# Side-chain changes in a minibinder against a carrier domain

The binder covers a largely helical surface of a carrier domain-containing protein from Pseudomonadota, where exposed isoleucine, leucine and phenylalanine side chains lie among acidic residues. The binder itself is a helical miniprotein of 82 residues.

Target sequence: MTTLSSPAEANAKLEREVAQLMVSALNLEVAPESIQADSELYGDGLGLDSIDILEIALVVSKQYGIQMKTEGEDNFAIFKSLRSLSAYIAEKRTK

Starting binder: SRRRRYRERYEERRERPSALIEDYGLSPEESYKFAFESQMLYADGEITREEFLENLKKAYGLSDEYDDLVNFAIEIFERMLQ

Computed backbone of the complex, before any changes:
Amino acid sequence: MTTLSSPAEANAKLEREVAQLMVSALNLEVAPESIQADSELYGDGLGLDSIDILEIALVVSKQYGIQMKTEGEDNFAIFKSLRSLSAYIAEKRTK
Amino acid sequence: SRRRRYRERYEERRERPSALIEDYGLSPEESYKFAFESQMLYADGEITREEFLENLKKAYGLSDEYDDLVNFAIEIFERMLQ
């Protein structure tokens, strides 16, 4: 029997993985499950700063085989939320 | 706040060697410490934006191809200062 993930289920699964990666990489004192997908990363949501965003970008690049450059891409839109970052990863990942 | 949490992590790790002593390889804690120190120096006006960018690249071993991403991260920090 082959099980196919729906787009919504695949998105939710990746969002949980990325949340866990962020909590690990930044040593955040929150459960990964508590991070709301539409909450802003660098705003009043999680309140991440420049070091946090850089570290997330680096670990994401390493984990999913993505080269993050600003040419042809809008990093502000990519890093707006857990949802937007996860959607970008789903589109660009090589591993 | 998250800044206070990062300050606390930095202070807990003060006994670790500085990034300047180990020039070619940093533990994750050393990378974070150096990057955080550079961010505070930049916020205090002690280093230039160019020095901050170079320090972030050193902290994480980044080539010039990451300059745009590092500049983006600095821009987020600058917005937070405003």
């Amino acid at each position: 029997m082959t099980t196919l993930s729906s787009p919504a289920e695949a998105n939710a699964k990746l969002e949980r993985e990325v949340a866990q990666l962020m909590v690990s990489a930044l040593n955040l004192e929150v459960a990964p499950e508590s991070i709301q997908a539409d909450s802003e990363l660098y705003g009043d949501g999680l309140g991440l700063d420049s070091i946090d965003i850089l570290e997330i970008a680096l670990v994401v690049s390493k984990q999913y085989g993505i080269q993050m450059k600003t040419e042809g891409e809008d990093n502000f839109a990519i890093f707006k939320s857990l949802r937007s970052l996860s959607a970008y990863i789903a589109e660009k990942r090589t591993k | 706040s998250r800044r206070r949490r990062y300050r606390e992590r930095y202070e807990e790790r003060r006994e670790r060697p500085s990034a300047l002593i180990e020039d070619y390889g940093l533990s994750p804690e050393e990378s974070y410490k150096f990057a955080f120190e550079s961010q505070m120096l930049y916020a205090d006006g002690e280093i230039t934006r160019e020095e901050f960018l170079e320090n972030l690249k050193k902290a994480y071993g980044l080539s010039d191809e990451y300059d745009d991403l590092v500049n983006f991260a600095i821009e987020i920090f600058e917005r937070m200062l405003q």

All structures and binding effects here are computed predictions, so experiments might tell a different story. Each variant is made from the template, the best design so far, and replaces it only by outperforming it. Target residues are always labeled as such, and all others belong to the binder.

## Y32R/I74L

Y32 in helix 3 rests against target I51, while I74 in helix 5 grazes target S50. The variant performs about like the template in silico and is set aside. R32 forms salt bridges with target D52 and E55, and L74 has no steady partner. The binder shifts, and F72 and A73 lose packing, which may cancel the gain from charge pairing.

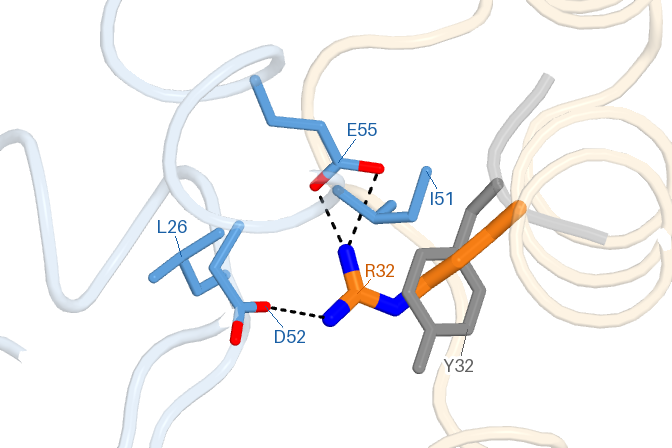
Y32R near target L26, I51, D52 and E55, with the old side chain gray, the new one orange and target residues blue. Only one of the repeated predictions is pictured each time, with dashes for its possible hydrogen bonds; only those that persist from model to model count as bonds in the text.

## R13Y/Y32F

R13 in helix 1 just reaches target N27, and Y32 lies against target I51. Predicted binding is essentially unchanged, so the template stays. Neither new ring holds a contact in the shifted pose, suggesting that the old side chains contribute little at this stage.

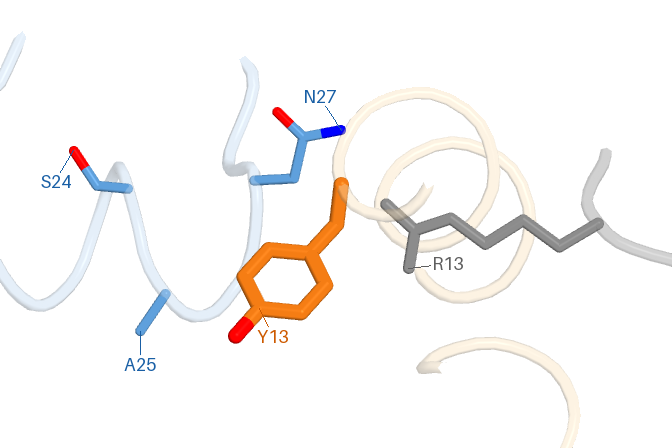
R13Y near target S24, A25 and N27, with the old binder overlaid on the new pose.

## F36Y/L69I

F36 in helix 3 brushes target I51, and L69 in helix 5 sits on target A57. The pair is predicted to strengthen binding and becomes the template. Y36 packs against target D49 and I51 and hydrogen-bonds to that aspartate, a natural partner for its added hydroxyl. I69 covers target A57 and L58. The pose also shifts, bringing R16 to target N27 and E29. Either mutation could be responsible.

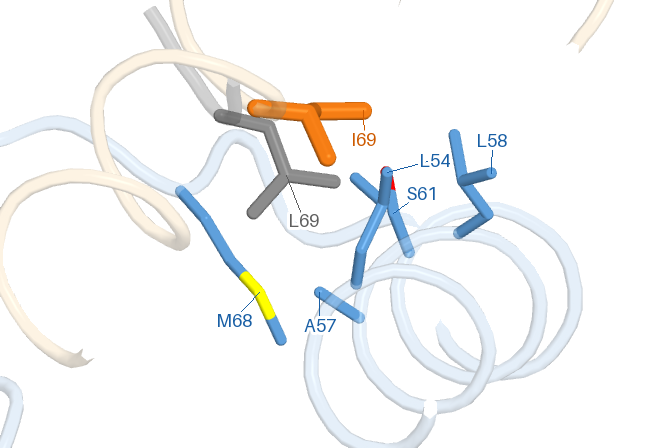
L69I among target L54, A57, L58, S61 and M68, with the old binder overlaid on the new pose.

## D23E/Q39S

D23 in helix 2 has no stable target contact, while Q39 in helix 3 hydrogen-bonds to target S50. This variant outperforms the template in silico, and both mutations are carried forward. E23, one methylene longer, forms a salt bridge with target K62. S39 only skims target I51, but A35 now packs there, and the L20 backbone bonds to that of target A25. Longer reach and reduced crowding may both help.

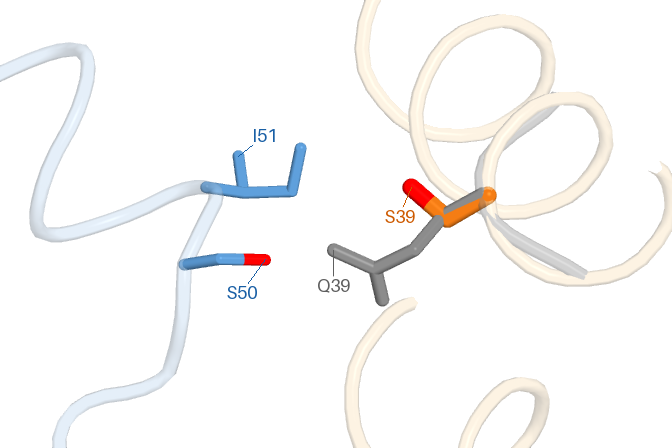
Q39S beside target S50 and I51.

## A19P

A19, at the start of helix 2, nestles against target A25, and their backbones share a hydrogen bond. Proline is predicted to weaken binding and is dropped. P19 makes only glancing contacts, and the L20 backbone bond and E23 salt bridge disappear. Proline has no amide hydrogen to donate, which probably undoes this backbone anchor.

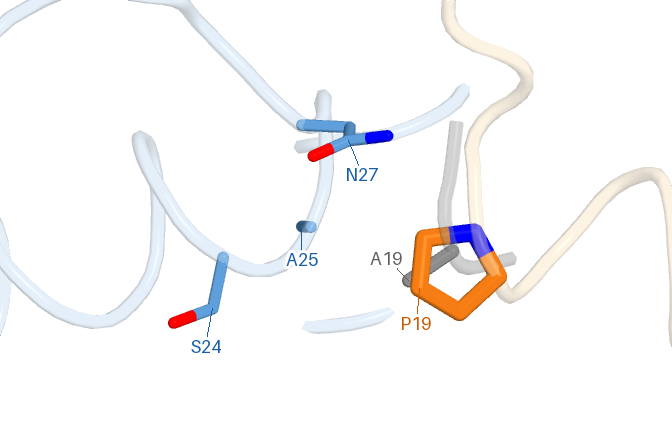
A19P beside target S24, A25 and N27.

## R16Q/Y66N

Loop residue R16 hydrogen-bonds to target N27 and forms a salt bridge with target E29, while Y66 in helix 5 leans on target L58. The variant underperforms in silico and is not kept. Q16 still hydrogen-bonds to target E29 but releases target N27, and N66 makes no lasting contact. Lost charge pairing, lost nonpolar cover or both could explain the result.

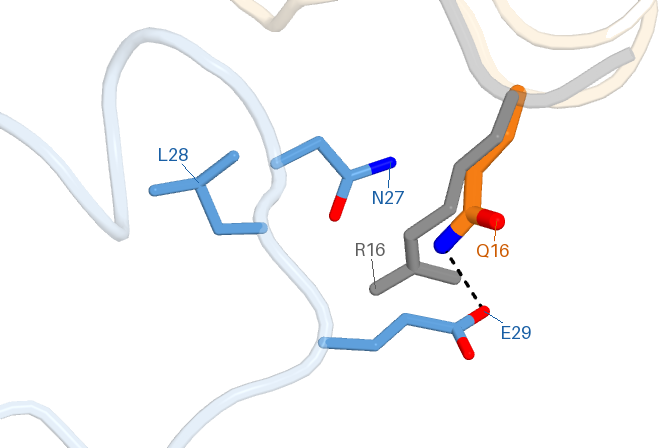
R16Q beside target N27, L28 and E29.

## F52R

F52 in helix 4 has no steady contact with the target. Arginine here is predicted to weaken binding sharply, and the template stands. R52 scarcely reaches target S50, while target D49 loses its Y36 contacts and its R9 salt bridge. The phenylalanine may support the binder's own core, where a charge would be disruptive.

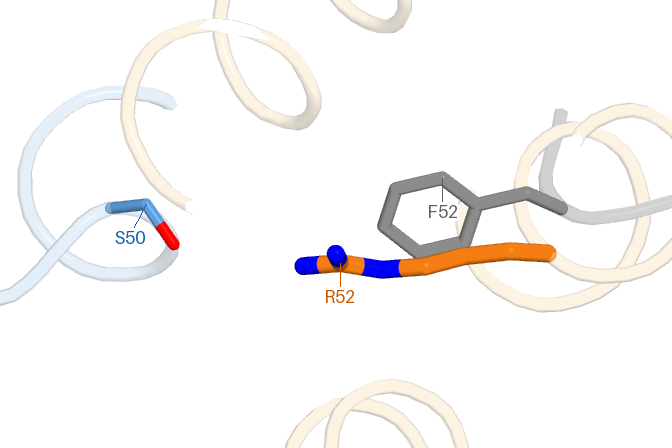
F52R near target S50.

## Y32T

In this template, Y32 only grazes target E55. The variant underperforms by a wide margin in silico and is discarded. T32 gains a hydrogen bond to target E55, but R16, S18 and A19 lose contacts along target A25 to N27. Those losses may outweigh the new bond, though the local contacts do not explain them.

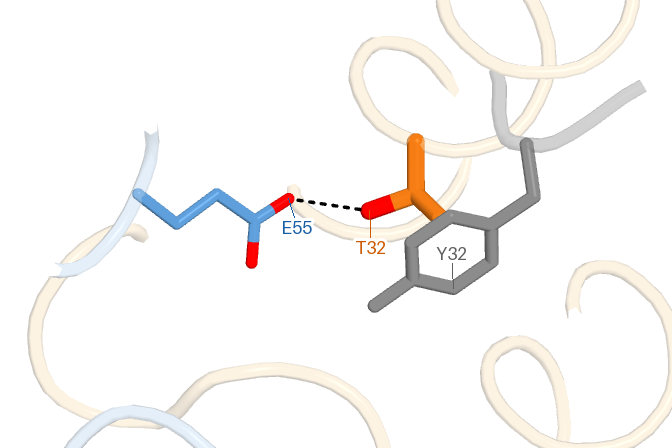
Y32T beside target E55.

## Y36S/Y66A

Y36 hydrogen-bonds to target D49 and covers target I51, and Y66 meets target L58. Shortening both is predicted to weaken binding, so the tyrosines stay. S36 hardly reaches target I51, A66 has no steady contact, and the shifted pose costs R9 and R13 their salt bridges. One or both rings probably help seat the binder.

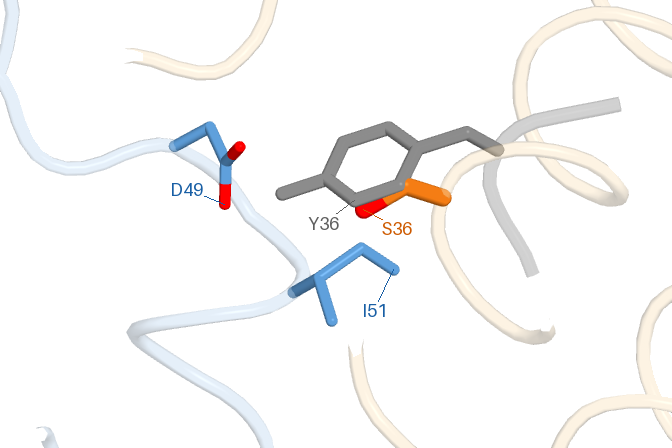
Y36S near target D49 and I51.

## L20M/I69W

L20 in helix 2 lies against target E55 and L58, with a backbone bond to target A25, and I69 covers target A57 and L58. In silico, the pair underperforms and is left behind. M20 adds target V59, and W69 spreads over target A57, S61, M68 and F79. However, E75 and I76 lose contacts, so the bulky indole may be displacing its helix neighbors.

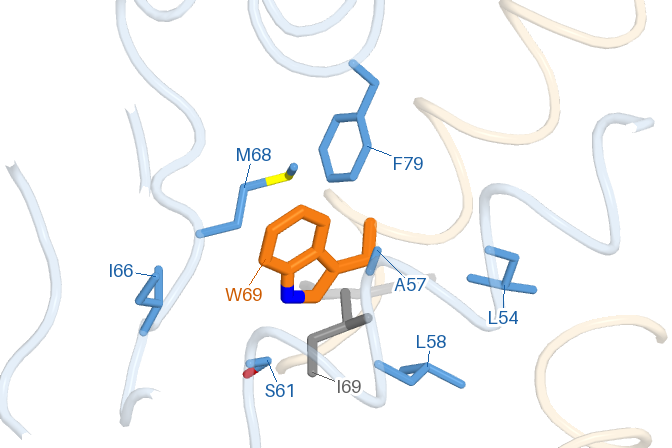
I69W among target residues including A57, L58, S61, M68 and F79.

## R9N/L20I

R9 in helix 1 pairs with target D49 and D52 and bonds to the target G47 backbone, while L20 contacts target A25, E55 and L58. These mutations are predicted to weaken binding and are not adopted. N9 offers only a hydrogen bond to target D49. I20 touches target E55 and V59 but lacks the backbone bond. Either the missing charge or the β-branched side chain could be the cause.

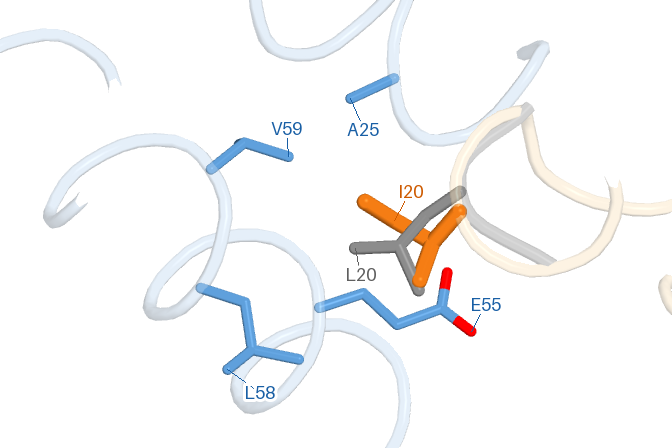
L20I among target A25, E55, L58 and V59.

## S39M

S39 sits just within reach of target I51. Methionine leaves predicted binding about level, and serine stays. Both M39 and Y32 now pack against target I51, but A35 and Y36 already cover that residue, so more contact may add little.

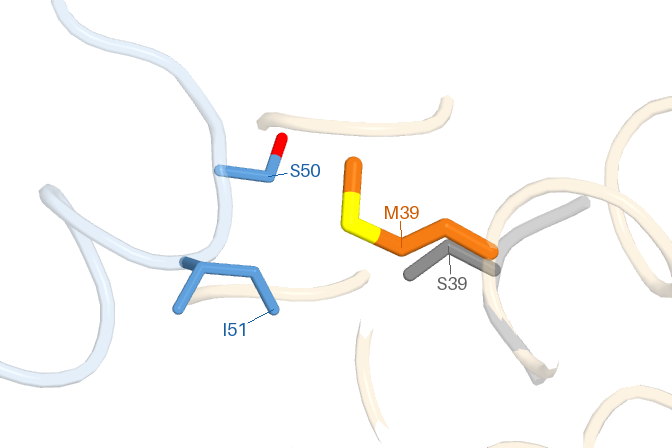
S39M beside target S50 and I51.

## A19P/A73Q

A19 holds the target A25 backbone, and A73 in helix 5 rests on target L54. The combination underperforms the template in silico and is dropped. Q73 packs against target I53 and L54 and bonds to the latter's backbone. Both backbone bonds to target A25 are lost, as with A19P alone, and the glutamine apparently cannot compensate.

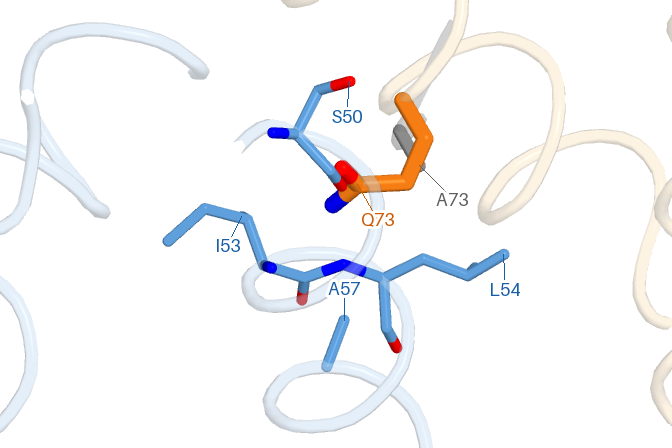
A73Q among target S50, I53, L54 and A57.

## F72I

F72 in helix 5 lies against target M68, N75 and F79. Isoleucine is predicted to strengthen binding and enters the template. I72 keeps target M68 and N75 and trades target F79 for target K69. The smaller aliphatic group may fit this spot more comfortably, even though E75 now approaches the like charge of target D74.

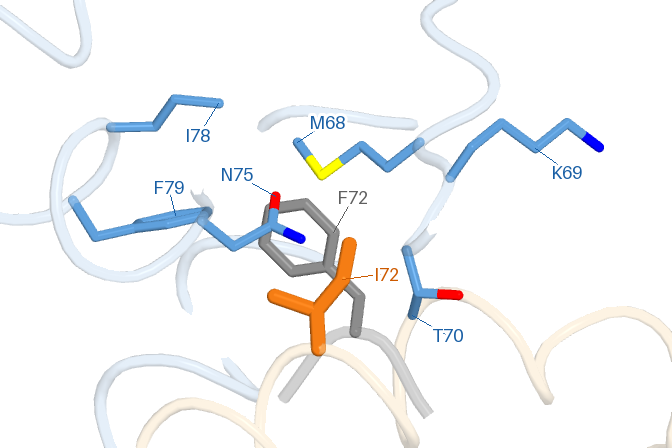
F72I among target residues including M68, K69, N75 and F79.

## R16H/P17L

In the loop before helix 2, R16 engages target N27 and E29, and the P17 backbone hydrogen-bonds to target N27. The variant underperforms in silico, leaving the template in place. Neither new residue keeps a steady contact, the binder shifts, and R9 releases target G47 and D49. The loop plausibly relies on arginine's reach and charge, proline's rigidity or both.

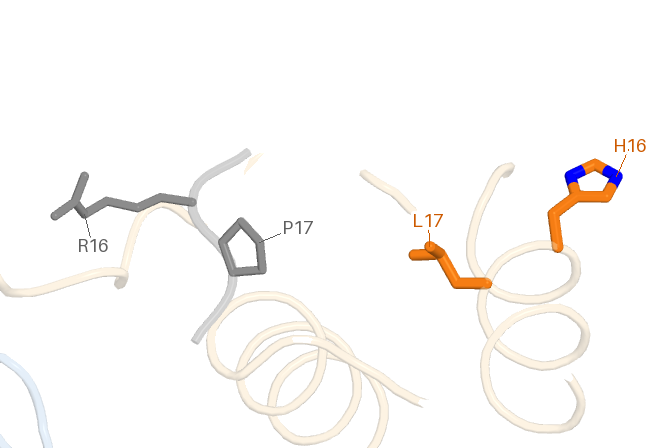
R16H/P17L with the old binder overlaid on the new pose and no target residue close enough to draw.

## P17I

P17 meets target N27 through its backbone. Replacing it alone is predicted to weaken binding, so proline remains. I17 has no stable partner, and R9 again lets go of target G47 and D49. Since isoleucine has the same backbone carbonyl, proline's contribution is probably to shape the loop.

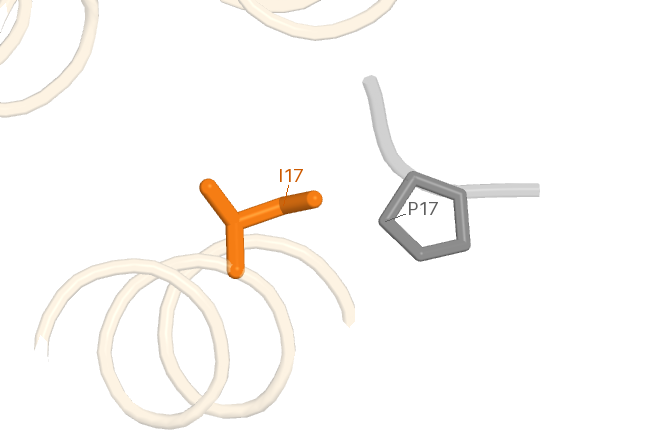
P17I with the old binder overlaid on the new pose and no target residue within drawing range.

## A19P/L26M

A19 packs against and bonds to target A25, whereas binder loop residue L26 has no steady target contact. This pair underperforms in silico and is set aside. M26 likewise finds no partner, and the backbone bonds to target A25 vanish. That loss is common to all three A19P variants, making proline the likely cause.

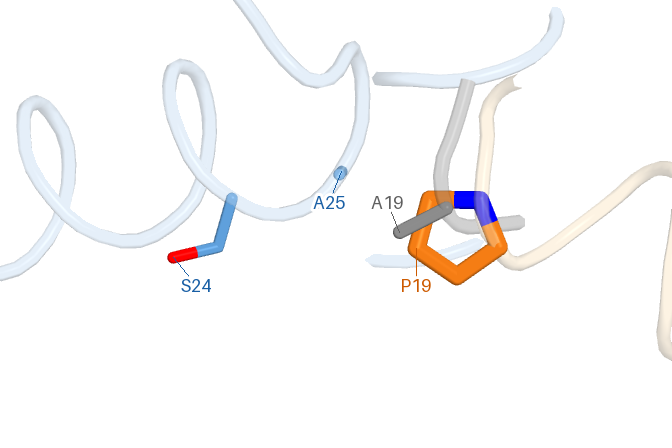
A19P beside target S24 and A25.

## Y66M/F77L

In helix 5, Y66 rests on target L58 and F77 on target S50. The variant roughly ties the template in silico and is not carried forward. Both new side chains only brush those partners, while R13 and Y32 gain polar contacts with target E55. These may offset the looser packing, or the rings may matter little.

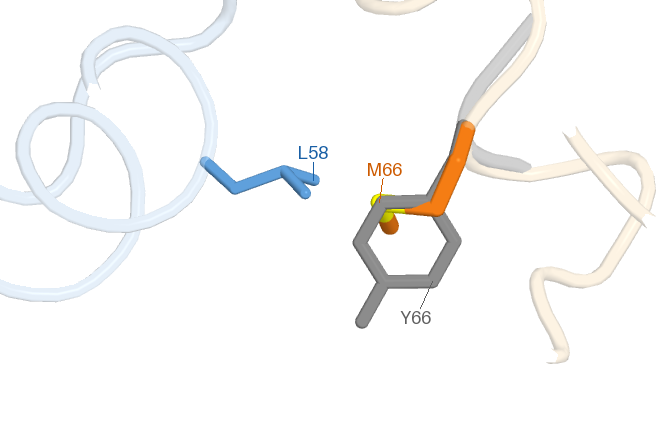
Y66M beside target L58.

## A35L

A35 in helix 3 touches target I51. Leucine makes no clear difference to predicted binding, and alanine is retained. L35 meets the same residue. Elsewhere, R5 gains a salt bridge to target D44 as R9 loses one to target D49, possibly an even exchange.

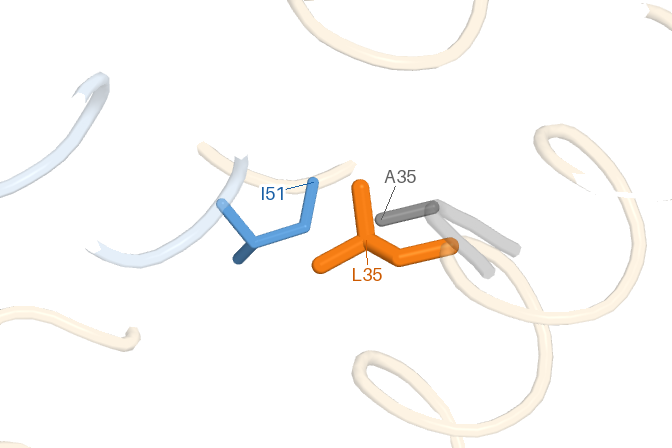
A35L beside target I51.

## D23E/F36Y/Q39S/L69I/F72I

The best design combines these five mutations and far outperforms the starting binder in silico, with a confidently predicted interface.

Final binder: SRRRRYRERYEERRERPSALIEEYGLSPEESYKFAYESSMLYADGEITREEFLENLKKAYGLSDEYDDIVNIAIEIFERMLQ

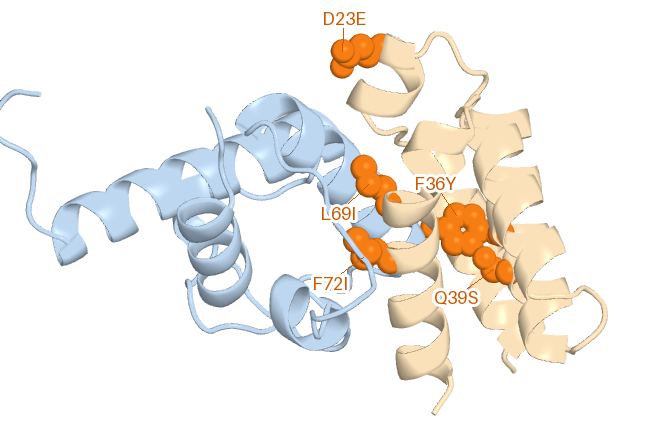
The final complex, with the target pale blue, the binder pale orange and side chains that differ from the start as orange spheres.

## What the predictions favor

Against the target's nonpolar surface, the predictions favor moderately sized aliphatic side chains on helix 5: I69, I72 and I76. Only I72 is supported by an isolated mutation. Tyrosines at 36 and 60 combine packing with hydrogen bonds to target D49 and E55, although Y60, like I76, is never varied.

Around this center, the favored design supplies long, complementary charged side chains: R9 for target D49, R13 for target D52, R16 for target E29 and E23 for target K62. It also keeps proline at 17 and the backbone bonds from A19 and L20 to target A25.

The predictions argue against proline at 19, isoleucine at 17 and especially threonine at 32 or arginine at 52. Variants that remove the charge at 9 or 16, shrink Y36 or put tryptophan at 69 also underperform, though each carries a second mutation. Extra nonpolar bulk at 35 or 39 brings no predicted benefit, and new contacts seldom appear to repay the loss of an existing anchor.